Researcher: The target is a DUF7344 domain-containing protein from Haladaptatus: MQSSNDLNHRGTSDNRNRIISVEDVFEVLTAPERRAVLYVLCRRQKPMAVEELSEDVASVQIGNARDTPERLITSLRHVHLPKLEQFSLVQYDCDSNSVEINRLPLRLKRYLRFTAEDELGVCSEDATA

The starting nanobody, numbered sequentially along its chain, is: QVQLQESGGGLVQAGGSLRLSCVASGRTDGLKQMVWFRQAPGKERKFVAAIVGTETFYAESVKGRFTISRDNAKNTVHLQMNSLKPEDTAVYYCHSLGGRGFTDYWGKGTQVTVSS

Predicted structure:
């Protein structure tokens, strides 16, 4: 159970949290690595080292796209995390090698829930806390 | 495995119409979100239209001119393209989004050329 005292709706007044086009949603979702990154970060809700993130992403993908650890971490650093940061979905500090999720736009969260149910097969595990 | 095959492309004059089809073969129960993308020469691939369950979505540049639809009995997704413009010239790709095991599928593409 999350104790929430954040009922001021400060985030709902921020234009950035509500401005994502349908085009951008589908551009984000076209890479399985980006979907997996979002699943991991939404579950953790804490900053993660990119190496730790890479290990969790590989675990979530159930081995279907078995890249070497080096290929996966390279693609996260150079392709996927920059793309997610371009849309303000994460904060990626390449100097400190750290990534943290931002509050996701509601449209993207809705679609991500659908893809998670299809790919992970269990939506209820995210809600069992 | 799933294979996606696009058809219906060709050469058409501006103002004309084309109907693209994407036929899925193999396992069909994993194709819940289907998307059309297009790529003009030397440019990045761009979203065109999607069908997710019963909901449809369109890029702003094609809204009102293109219509995506699905025929589940034939495992086919269509893109009806009306009022075509030269700017619509591209290779059009069918894409299945998401599924168990993180497997996405792409078609090989069909060329659409709209002449002035």
């Amino acid at each position: 159970m999350q104790s929430s005292n954040d009922l001021n709706h400060r985030g709902t007044s921020d234009n950035r949290n509500r401005i994502i086009s349908v085009e951008d949603v589908f551009e984000v979702l076209t890479a399985p690595e980006r979907r997996a990154v979002l699943y991991v970060l939404c579950r953790r809700q804490k900053p993660m080292a990119v190496e730790e993130l890479s290990e969790d992403v590989a675990s979530v993908q159930i081995g279907n796209a078995r890249d070497t650890p080096e290929r996966l971490i390279t693609s996260l650093r150079h392709v996927h995390l920059p793309k997610l940061e371009q849309f303000s979905l994460v904060q990626y500090d390449c100097d400190s090698n750290s990534v943290e999720i931002n509050r996701l736009p509601l449209r993207l969260k809705r679609y991500l829930r659908f893809t998670a149910e299809d790919e992970l097969g269990v939506c209820s595990e995210d809600a069992t806390a | 495995q799933v294979q996606l095959q696009e058809s219906g492309g060709g050469l058409v004059q501006a103002g004309g119409s084309l109907r693209l089809s994407c036929v899925a073969s193999g396992r069909t129960d994993g194709l819940k979100q289907m998307v059309w993308f297009r790529q003009a020469p030397g440019k990045e691939r761009k979203f065109v239209a999607a069908i997710v369950g019963t909901e449809t979505f369109y890029a702003e540049s094609v809204k009102g001119r293109f219509t995506i639809s699905r025929d589940n009995a034939k495992n086919t997704v269509h893109l009806q393209m009306n009022s075509l413009k030269p700017e619509d010239t591209a290779v059009y790709y069918c894409h299945s989004l998401g599924g168990r095991g993180f497997t996405d599928y792409w078609g090989k593409g069909t060329q659409v050329t709209v002449s002035s």

Modeller: Every structure and outcome here is a computed prediction, with no laboratory measurement behind it.

Researcher: What happens with F57L in the binder's CDR2 together with G98D in CDR3?

Modeller: The variant ranks lower than the start, which remains the running best. Binder Phe57 originally lies against target Val22, Phe26 and Tyr111, while binder Gly98 grazes target Arg35 and Glu119. The variant cannot be placed reliably on the target, so its contacts offer no explanation, and neither replacement can be blamed alone.

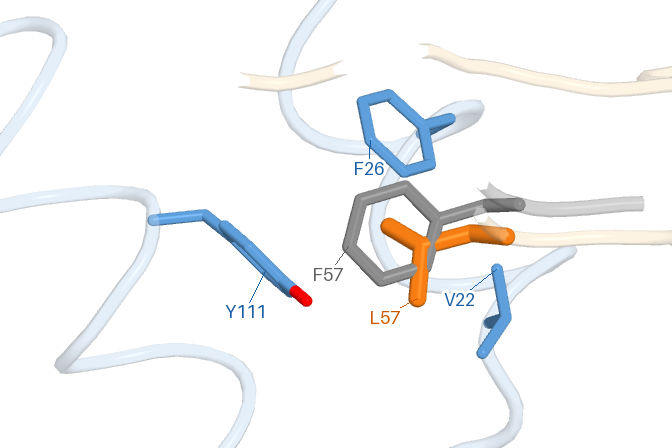
F57L beside target Val22, Phe26 and Tyr111, with the old side chain gray, the new one orange and target residues blue. Each close-up shows one of several predicted models, with close polar atoms joined by dashes; the discussion ignores those that don't recur across predictions.

Researcher: What about Q33I in CDR1?

Modeller: The modelled interaction gets stronger, and this becomes the running best. Binder Gln33 hydrogen-bonds to target Asp118, whereas isoleucine lightly touches target Phe26, Phe114 and Thr115. A nonpolar side chain may suit these largely aromatic surroundings well enough to outweigh the lost bond.

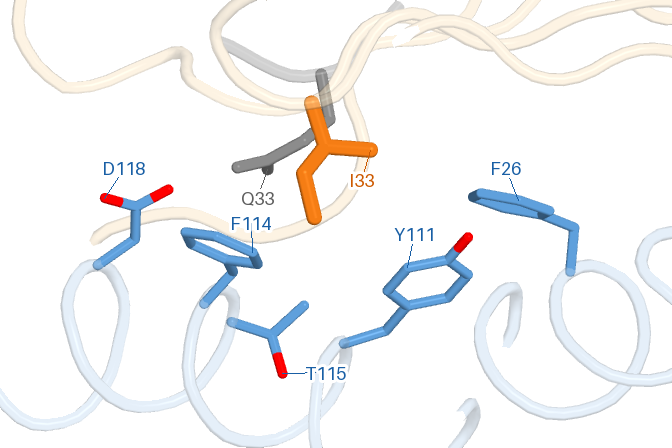
Q33I with target Phe26, Tyr111, Phe114, Thr115 and Asp118.

Researcher: And L97F in CDR3?

Modeller: Predicted affinity is higher, so L97F is kept alongside Q33I. The leucine contacts target Phe26 and Leu29; phenylalanine retains both and also reaches Arg35 and Thr115. Binder Lys32 and Ile33 now settle against target Phe114, with the lysine hydrogen-bonding to its backbone. The larger ring probably fills the space between the target's helices more fully and helps seat CDR1.

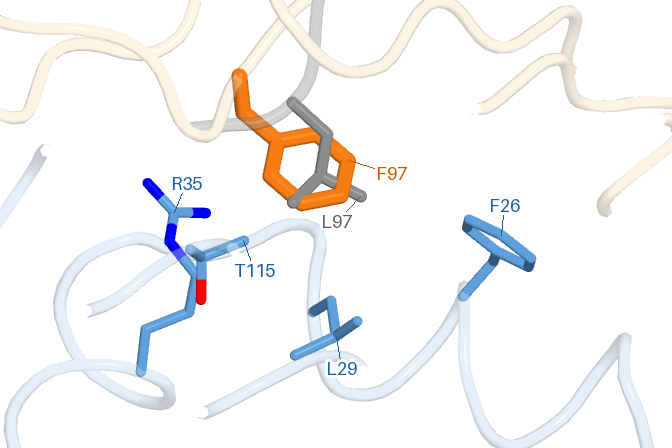
L97F among target Phe26, Leu29, Arg35 and Thr115.

Researcher: What does V35E do in CDR1?

Modeller: It ranks lower than the running best and is dropped. Binder Val35 rests on target Phe26. With glutamate there, the nanobody sits differently, and the new side chain forms a salt bridge with target Arg77 and a hydrogen bond with His78. A charge is probably unwelcome against the Phe26 ring, which would disfavor the original arrangement.

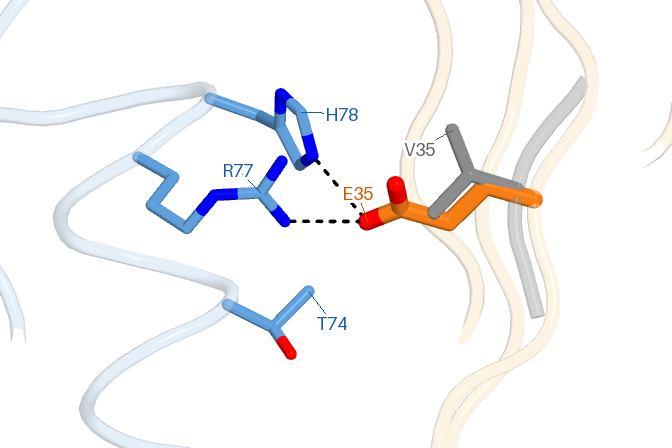
V35E with target Thr74, Arg77 and His78, the old binder overlaid on the new pose.

Researcher: How do E55M and F57Y fare together in CDR2?

Modeller: This variant is predicted to bind worse, so the running best stands. Binder Glu55 forms a salt bridge with target Arg110, while methionine finds no lasting partner. Binder Tyr57 stays against target Val22 and Phe26, and hydrogen-bonds to Tyr111 where phenylalanine packs against it. Elsewhere, binder Lys32 loses its bond to the target's Phe114 backbone, and binder Lys32 and Arg100 lose their packing against target Asp118. Removing the charge pair may matter, but the two replacements are not separated.

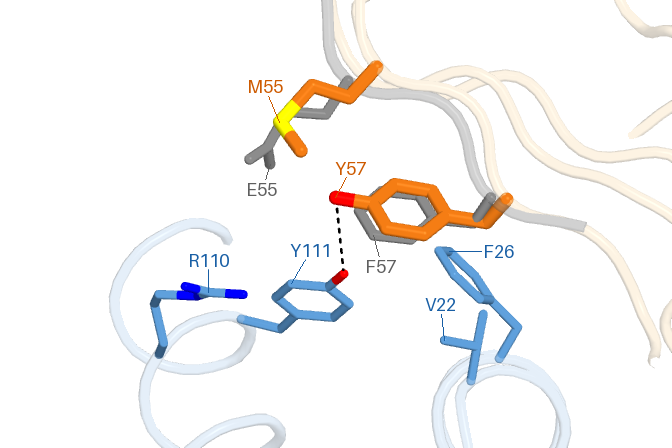
F57Y and E55M with target Val22, Phe26, Arg110 and Tyr111.

Researcher: What about G98D by itself?

Modeller: Predicted affinity is far lower than for the running best. Binder Gly98 just brushes target Thr115, Asp118 and Glu119, and aspartate holds no consistent contact. Binder Lys32 comes away from target Phe114, and binder Arg100 from target Asp118. An acid beside two target acids could be repelled, or there may simply be no room for a side chain.

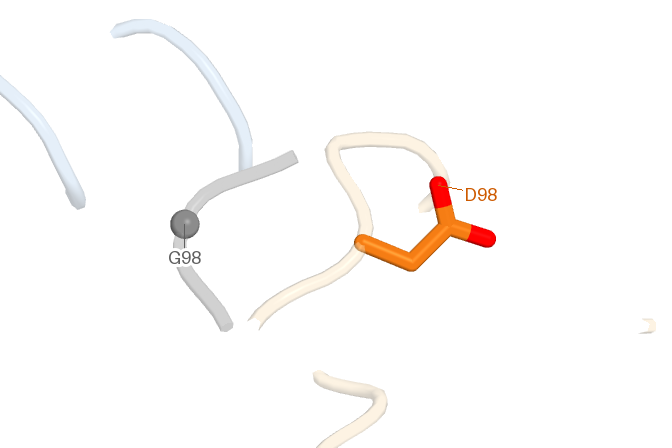
G98D with the old binder overlaid on the new pose and no target residue near enough to draw.

Researcher: And G98R, with the opposite charge?

Modeller: That also ranks far lower, so glycine stays. In place of its light contacts with target Thr115, Asp118 and Glu119, there is no trustworthy arrangement of the complex to inspect. Since both charges fare badly, I infer that binder position 98 depends on glycine's small size or backbone flexibility.

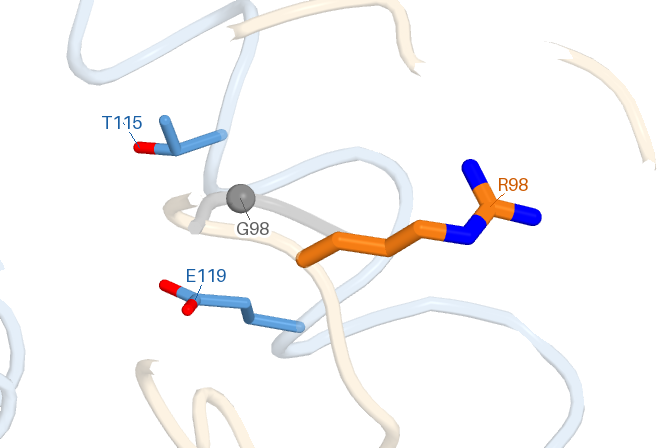
G98R near target Thr115 and Glu119, the variant overlaid on the earlier design's pose.

Researcher: What comes of F102Y with T103Y, further along CDR3?

Modeller: The modelled interaction gets much weaker, and neither is kept. Binder Phe102 nestles among target Pro32, Ala36, Tyr39, Val60, Gln61 and Glu119, but Tyr102 only skims Gly63. Binder Tyr103 lies against target Gly63 and Asn64, where threonine only grazes Asn64. The added hydroxyl at 102 may fit poorly in a largely nonpolar pocket, although the bulkier neighbor could also displace the loop.

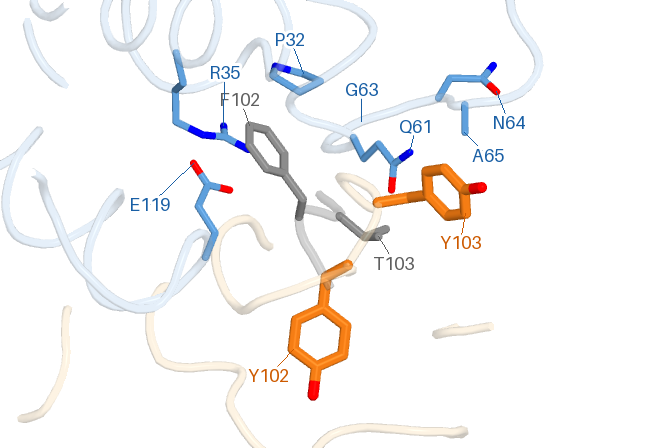
F102Y and T103Y with target Pro32, Arg35, Gln61, Gly63, Asn64 and Glu119.

Researcher: How about F57N in CDR2 with F97D in CDR3?

Modeller: The pair is predicted to bind far worse and is discarded. In the running best, both binder rings touch target Phe26 and its surroundings. The variant adopts another pose, with binder Asn57 against target His78 and Val79, and binder Asp97 hydrogen-bonded to target Thr74. Two small polar groups probably cover the nonpolar patch poorly, though their separate shares are unknown.

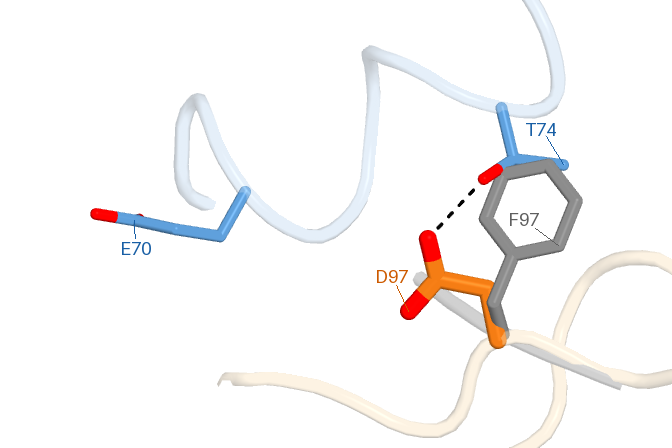
F97D with target Glu70 and Thr74, the old binder overlaid on the new pose.

Researcher: What does F102H do alone?

Modeller: It ranks far below the running best. Histidine keeps contact with target Glu119, touches Ile62 and makes hydrogen bonds to the Gly63 and Glu119 backbones. However, it gives up phenylalanine's contacts with target Pro32, Ala36, Tyr39, Val60 and Gln61. The new bonds apparently cannot make up for a nonpolar ring in that pocket.

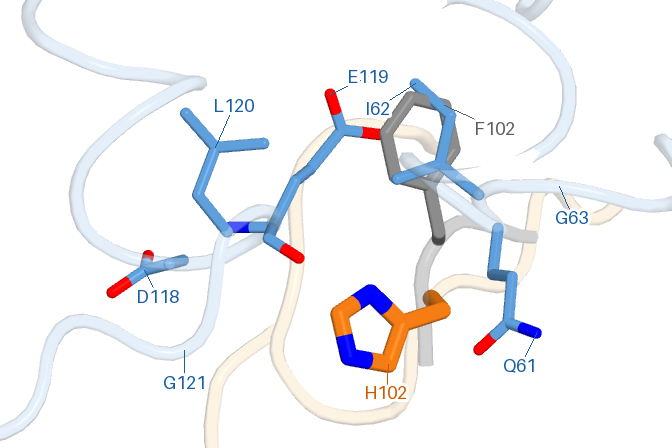
F102H with target Gln61, Ile62, Gly63, Asp118 and Glu119.

Researcher: And G101A, next door in CDR3?

Modeller: Predicted affinity is essentially unchanged, and the running best keeps glycine. Binder Gly101 has no persistent partner in that design, while Ala101 hydrogen-bonds through its backbone to target Asn64. That bond needs no particular side chain, and the methyl group seems tolerated without adding anything.

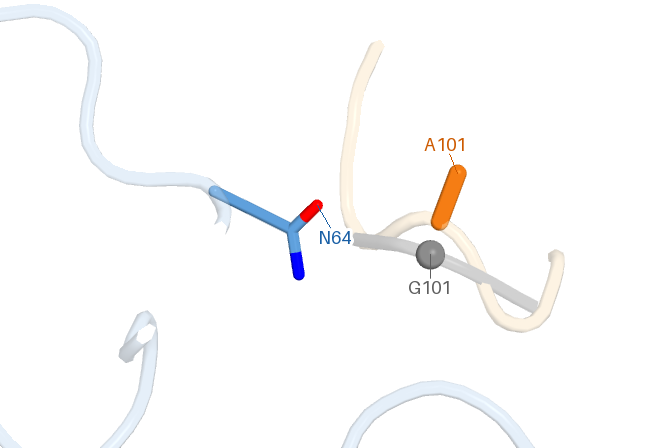
G101A beside target Asn64.

Researcher: What happens with T54D and F57K in CDR2?

Modeller: The variant ranks higher, and both replacements join the running best. Binder position 54 has no regular target contact with either residue. Binder Lys57 still lies against target Val22 but loses phenylalanine's contacts with Phe26 and Tyr111, and its charge comes near the similarly charged target Arg107. Meanwhile, binder Val52 gains contact with target Tyr111. The loop may settle more favorably, but the contacts do not clearly explain the gain, and neither replacement can take sole credit.

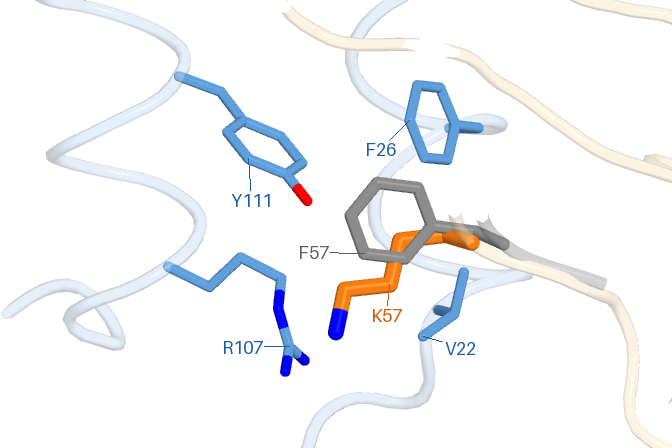
F57K with target Val22, Phe26, Arg107 and Tyr111.

Researcher: How does G53K in CDR2 fare with D104Y in CDR3?

Modeller: The modelled interaction gets weaker, so both are set aside. Binder Lys53 leans on target Phe114, which glycine hardly reaches. Binder Tyr104 keeps aspartate's contact with target Pro32 and removes a negative charge near Glu119, but loses the salt bridge to Arg35. Binder Lys32 also loses a salt bridge to target Glu117. Those missing charge pairs may outweigh the new packing, though the replacements are not isolated.

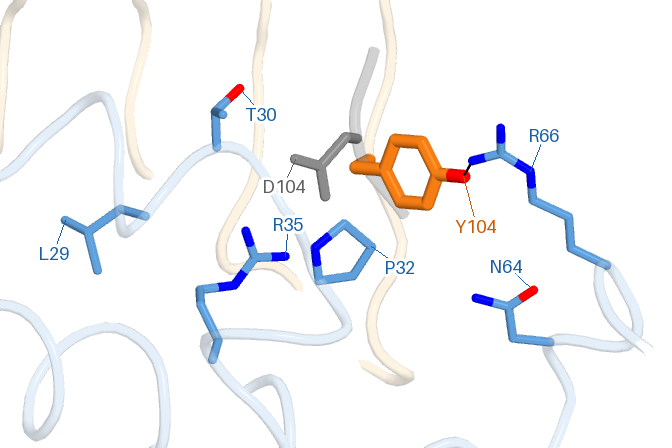
D104Y with target Leu29, Thr30, Pro32, Arg35, Asn64 and Arg66.

Researcher: What about F102N?

Modeller: It is predicted to bind worse than the running best. Asparagine touches target Ile62 and hydrogen-bonds to the Gly63 backbone, leaving the pocket around Ala36, Tyr39 and Val60 that phenylalanine occupies. As with histidine, a more polar residue seems unable to take over that job, and binder Phe102 stays.

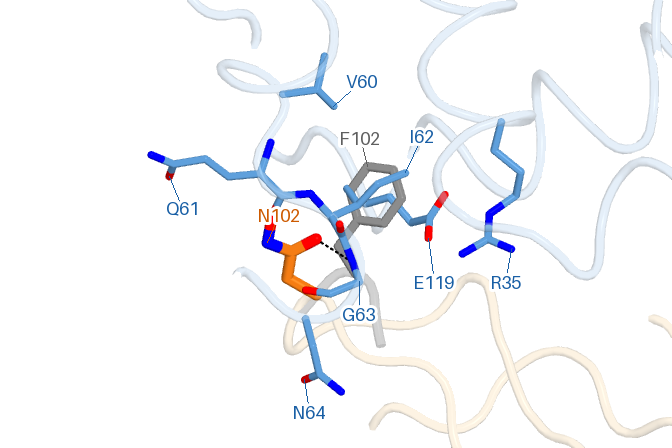
F102N with target Arg35, Val60, Gln61, Ile62, Gly63, Asn64 and Glu119.

Researcher: And L31G in CDR1?

Modeller: It ranks about level with the running best, which keeps leucine. Neither residue touches the target consistently. Binder His95 gains a contact with target Thr30, while binder Phe97 loses one with target Phe26. The side chain at 31 appears to contribute little to the interface.

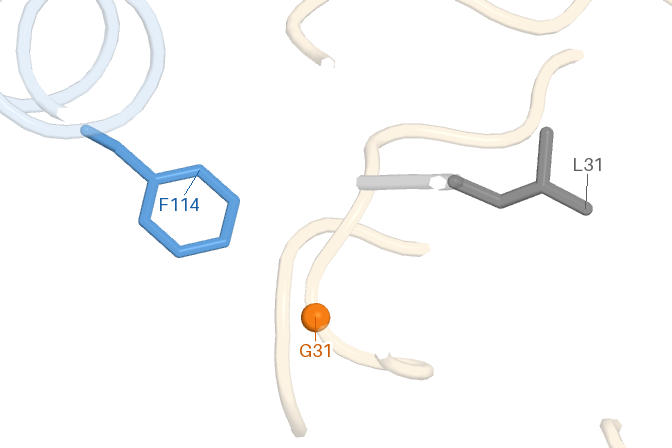
L31G with target Phe114, the old binder overlaid on the new pose.

Researcher: What does R100G do in CDR3?

Modeller: Predicted affinity is lower, so arginine is retained. Binder Arg100 lies along target Asp118, whereas glycine only brushes Asp118 and Glu119. Binder Lys32 also loses its bond to the target's Phe114 backbone. A long, positive side chain plausibly suits this acidic stretch and helps steady nearby contacts.

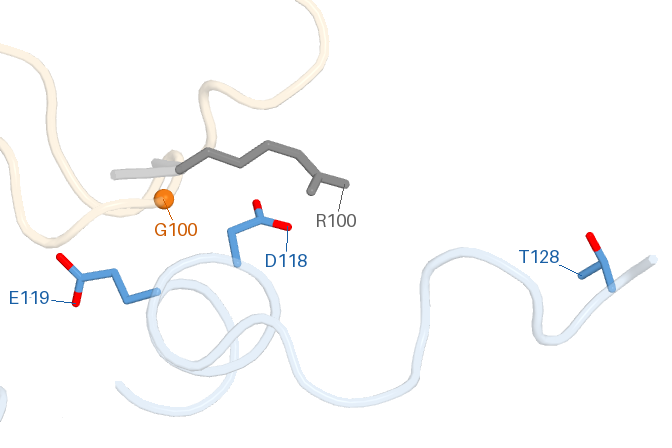
R100G with target Asp118, Glu119 and Thr128.

Researcher: How about F97L, which restores the starting residue?

Modeller: The variant ranks lower, and phenylalanine stays. Leucine keeps target Phe26 and Leu29 and adds Thr30, but no longer reaches Arg35 or Thr115. The bond from binder Lys32 to the target's Phe114 backbone disappears, as does binder Arg100's contact with target Asp118. This mirrors L97F and suggests that the larger ring still matters with the altered CDR2.

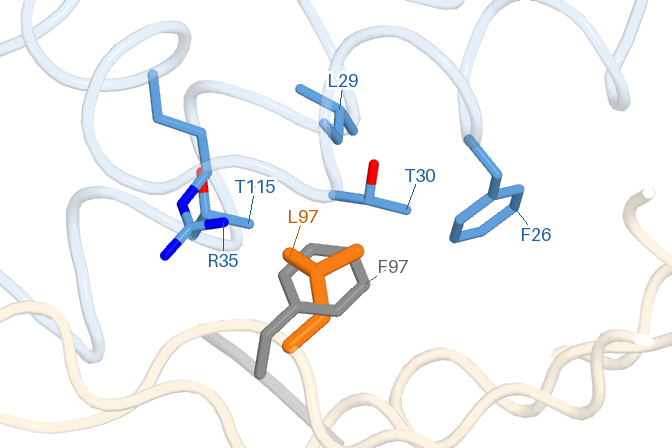
F97L among target Phe26, Leu29, Thr30, Arg35 and Thr115.

Researcher: Which design is best overall?

Modeller: The one carrying Q33I, T54D, F57K and L97F. It ranks far higher than the start, and its interface is predicted with confidence. Its sequence is: QVQLQESGGGLVQAGGSLRLSCVASGRTDGLKIMVWFRQAPGKERKFVAAIVGDETKYAESVKGRFTISRDNAKNTVHLQMNSLKPEDTAVYYCHSFGGRGFTDYWGKGTQVTVSS

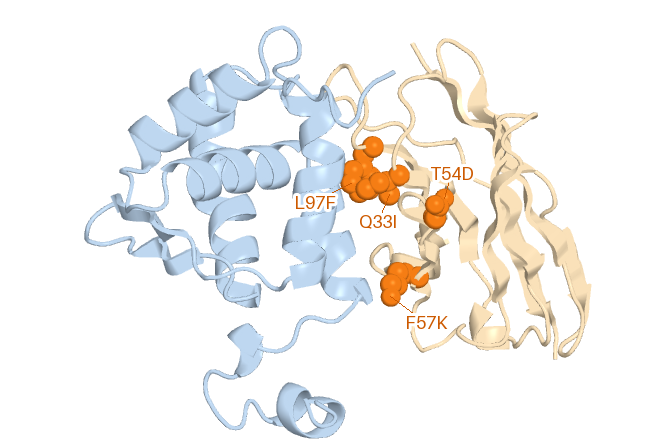
The whole final complex, with the target pale blue, the binder pale orange and the side chains that differ from the start as orange spheres.

Researcher: What does this target want from a binder?

Modeller: The predictions favor two phenylalanines in CDR3. Binder Phe97 spans target Phe26, Leu29, Arg35 and Thr115 and outranks leucine in both comparisons, while binder Phe102 fills the pocket around target Ala36, Tyr39 and Val60. They also favor nonpolar cover for target Phe26 and Phe114, supplied by binder Ile33, Val35, Phe47, Ala50 and Val52, although only the first two of these are varied.

Around that core, the favored design has complementary charges: binder Lys32 by target Glu117 and Asp118, binder Arg100 by target Asp118, and binder Asp104 by target Arg35. Binder position 57 need not be aromatic, at least when lysine comes with Asp54, and L31G and G101A make little difference.

The predictions argue against a charged residue in place of binder Gly98, an acid at 35, a more polar residue at 102 and removal of the side chain at 100. New hydrogen bonds do not appear to repay the loss of the central nonpolar contacts.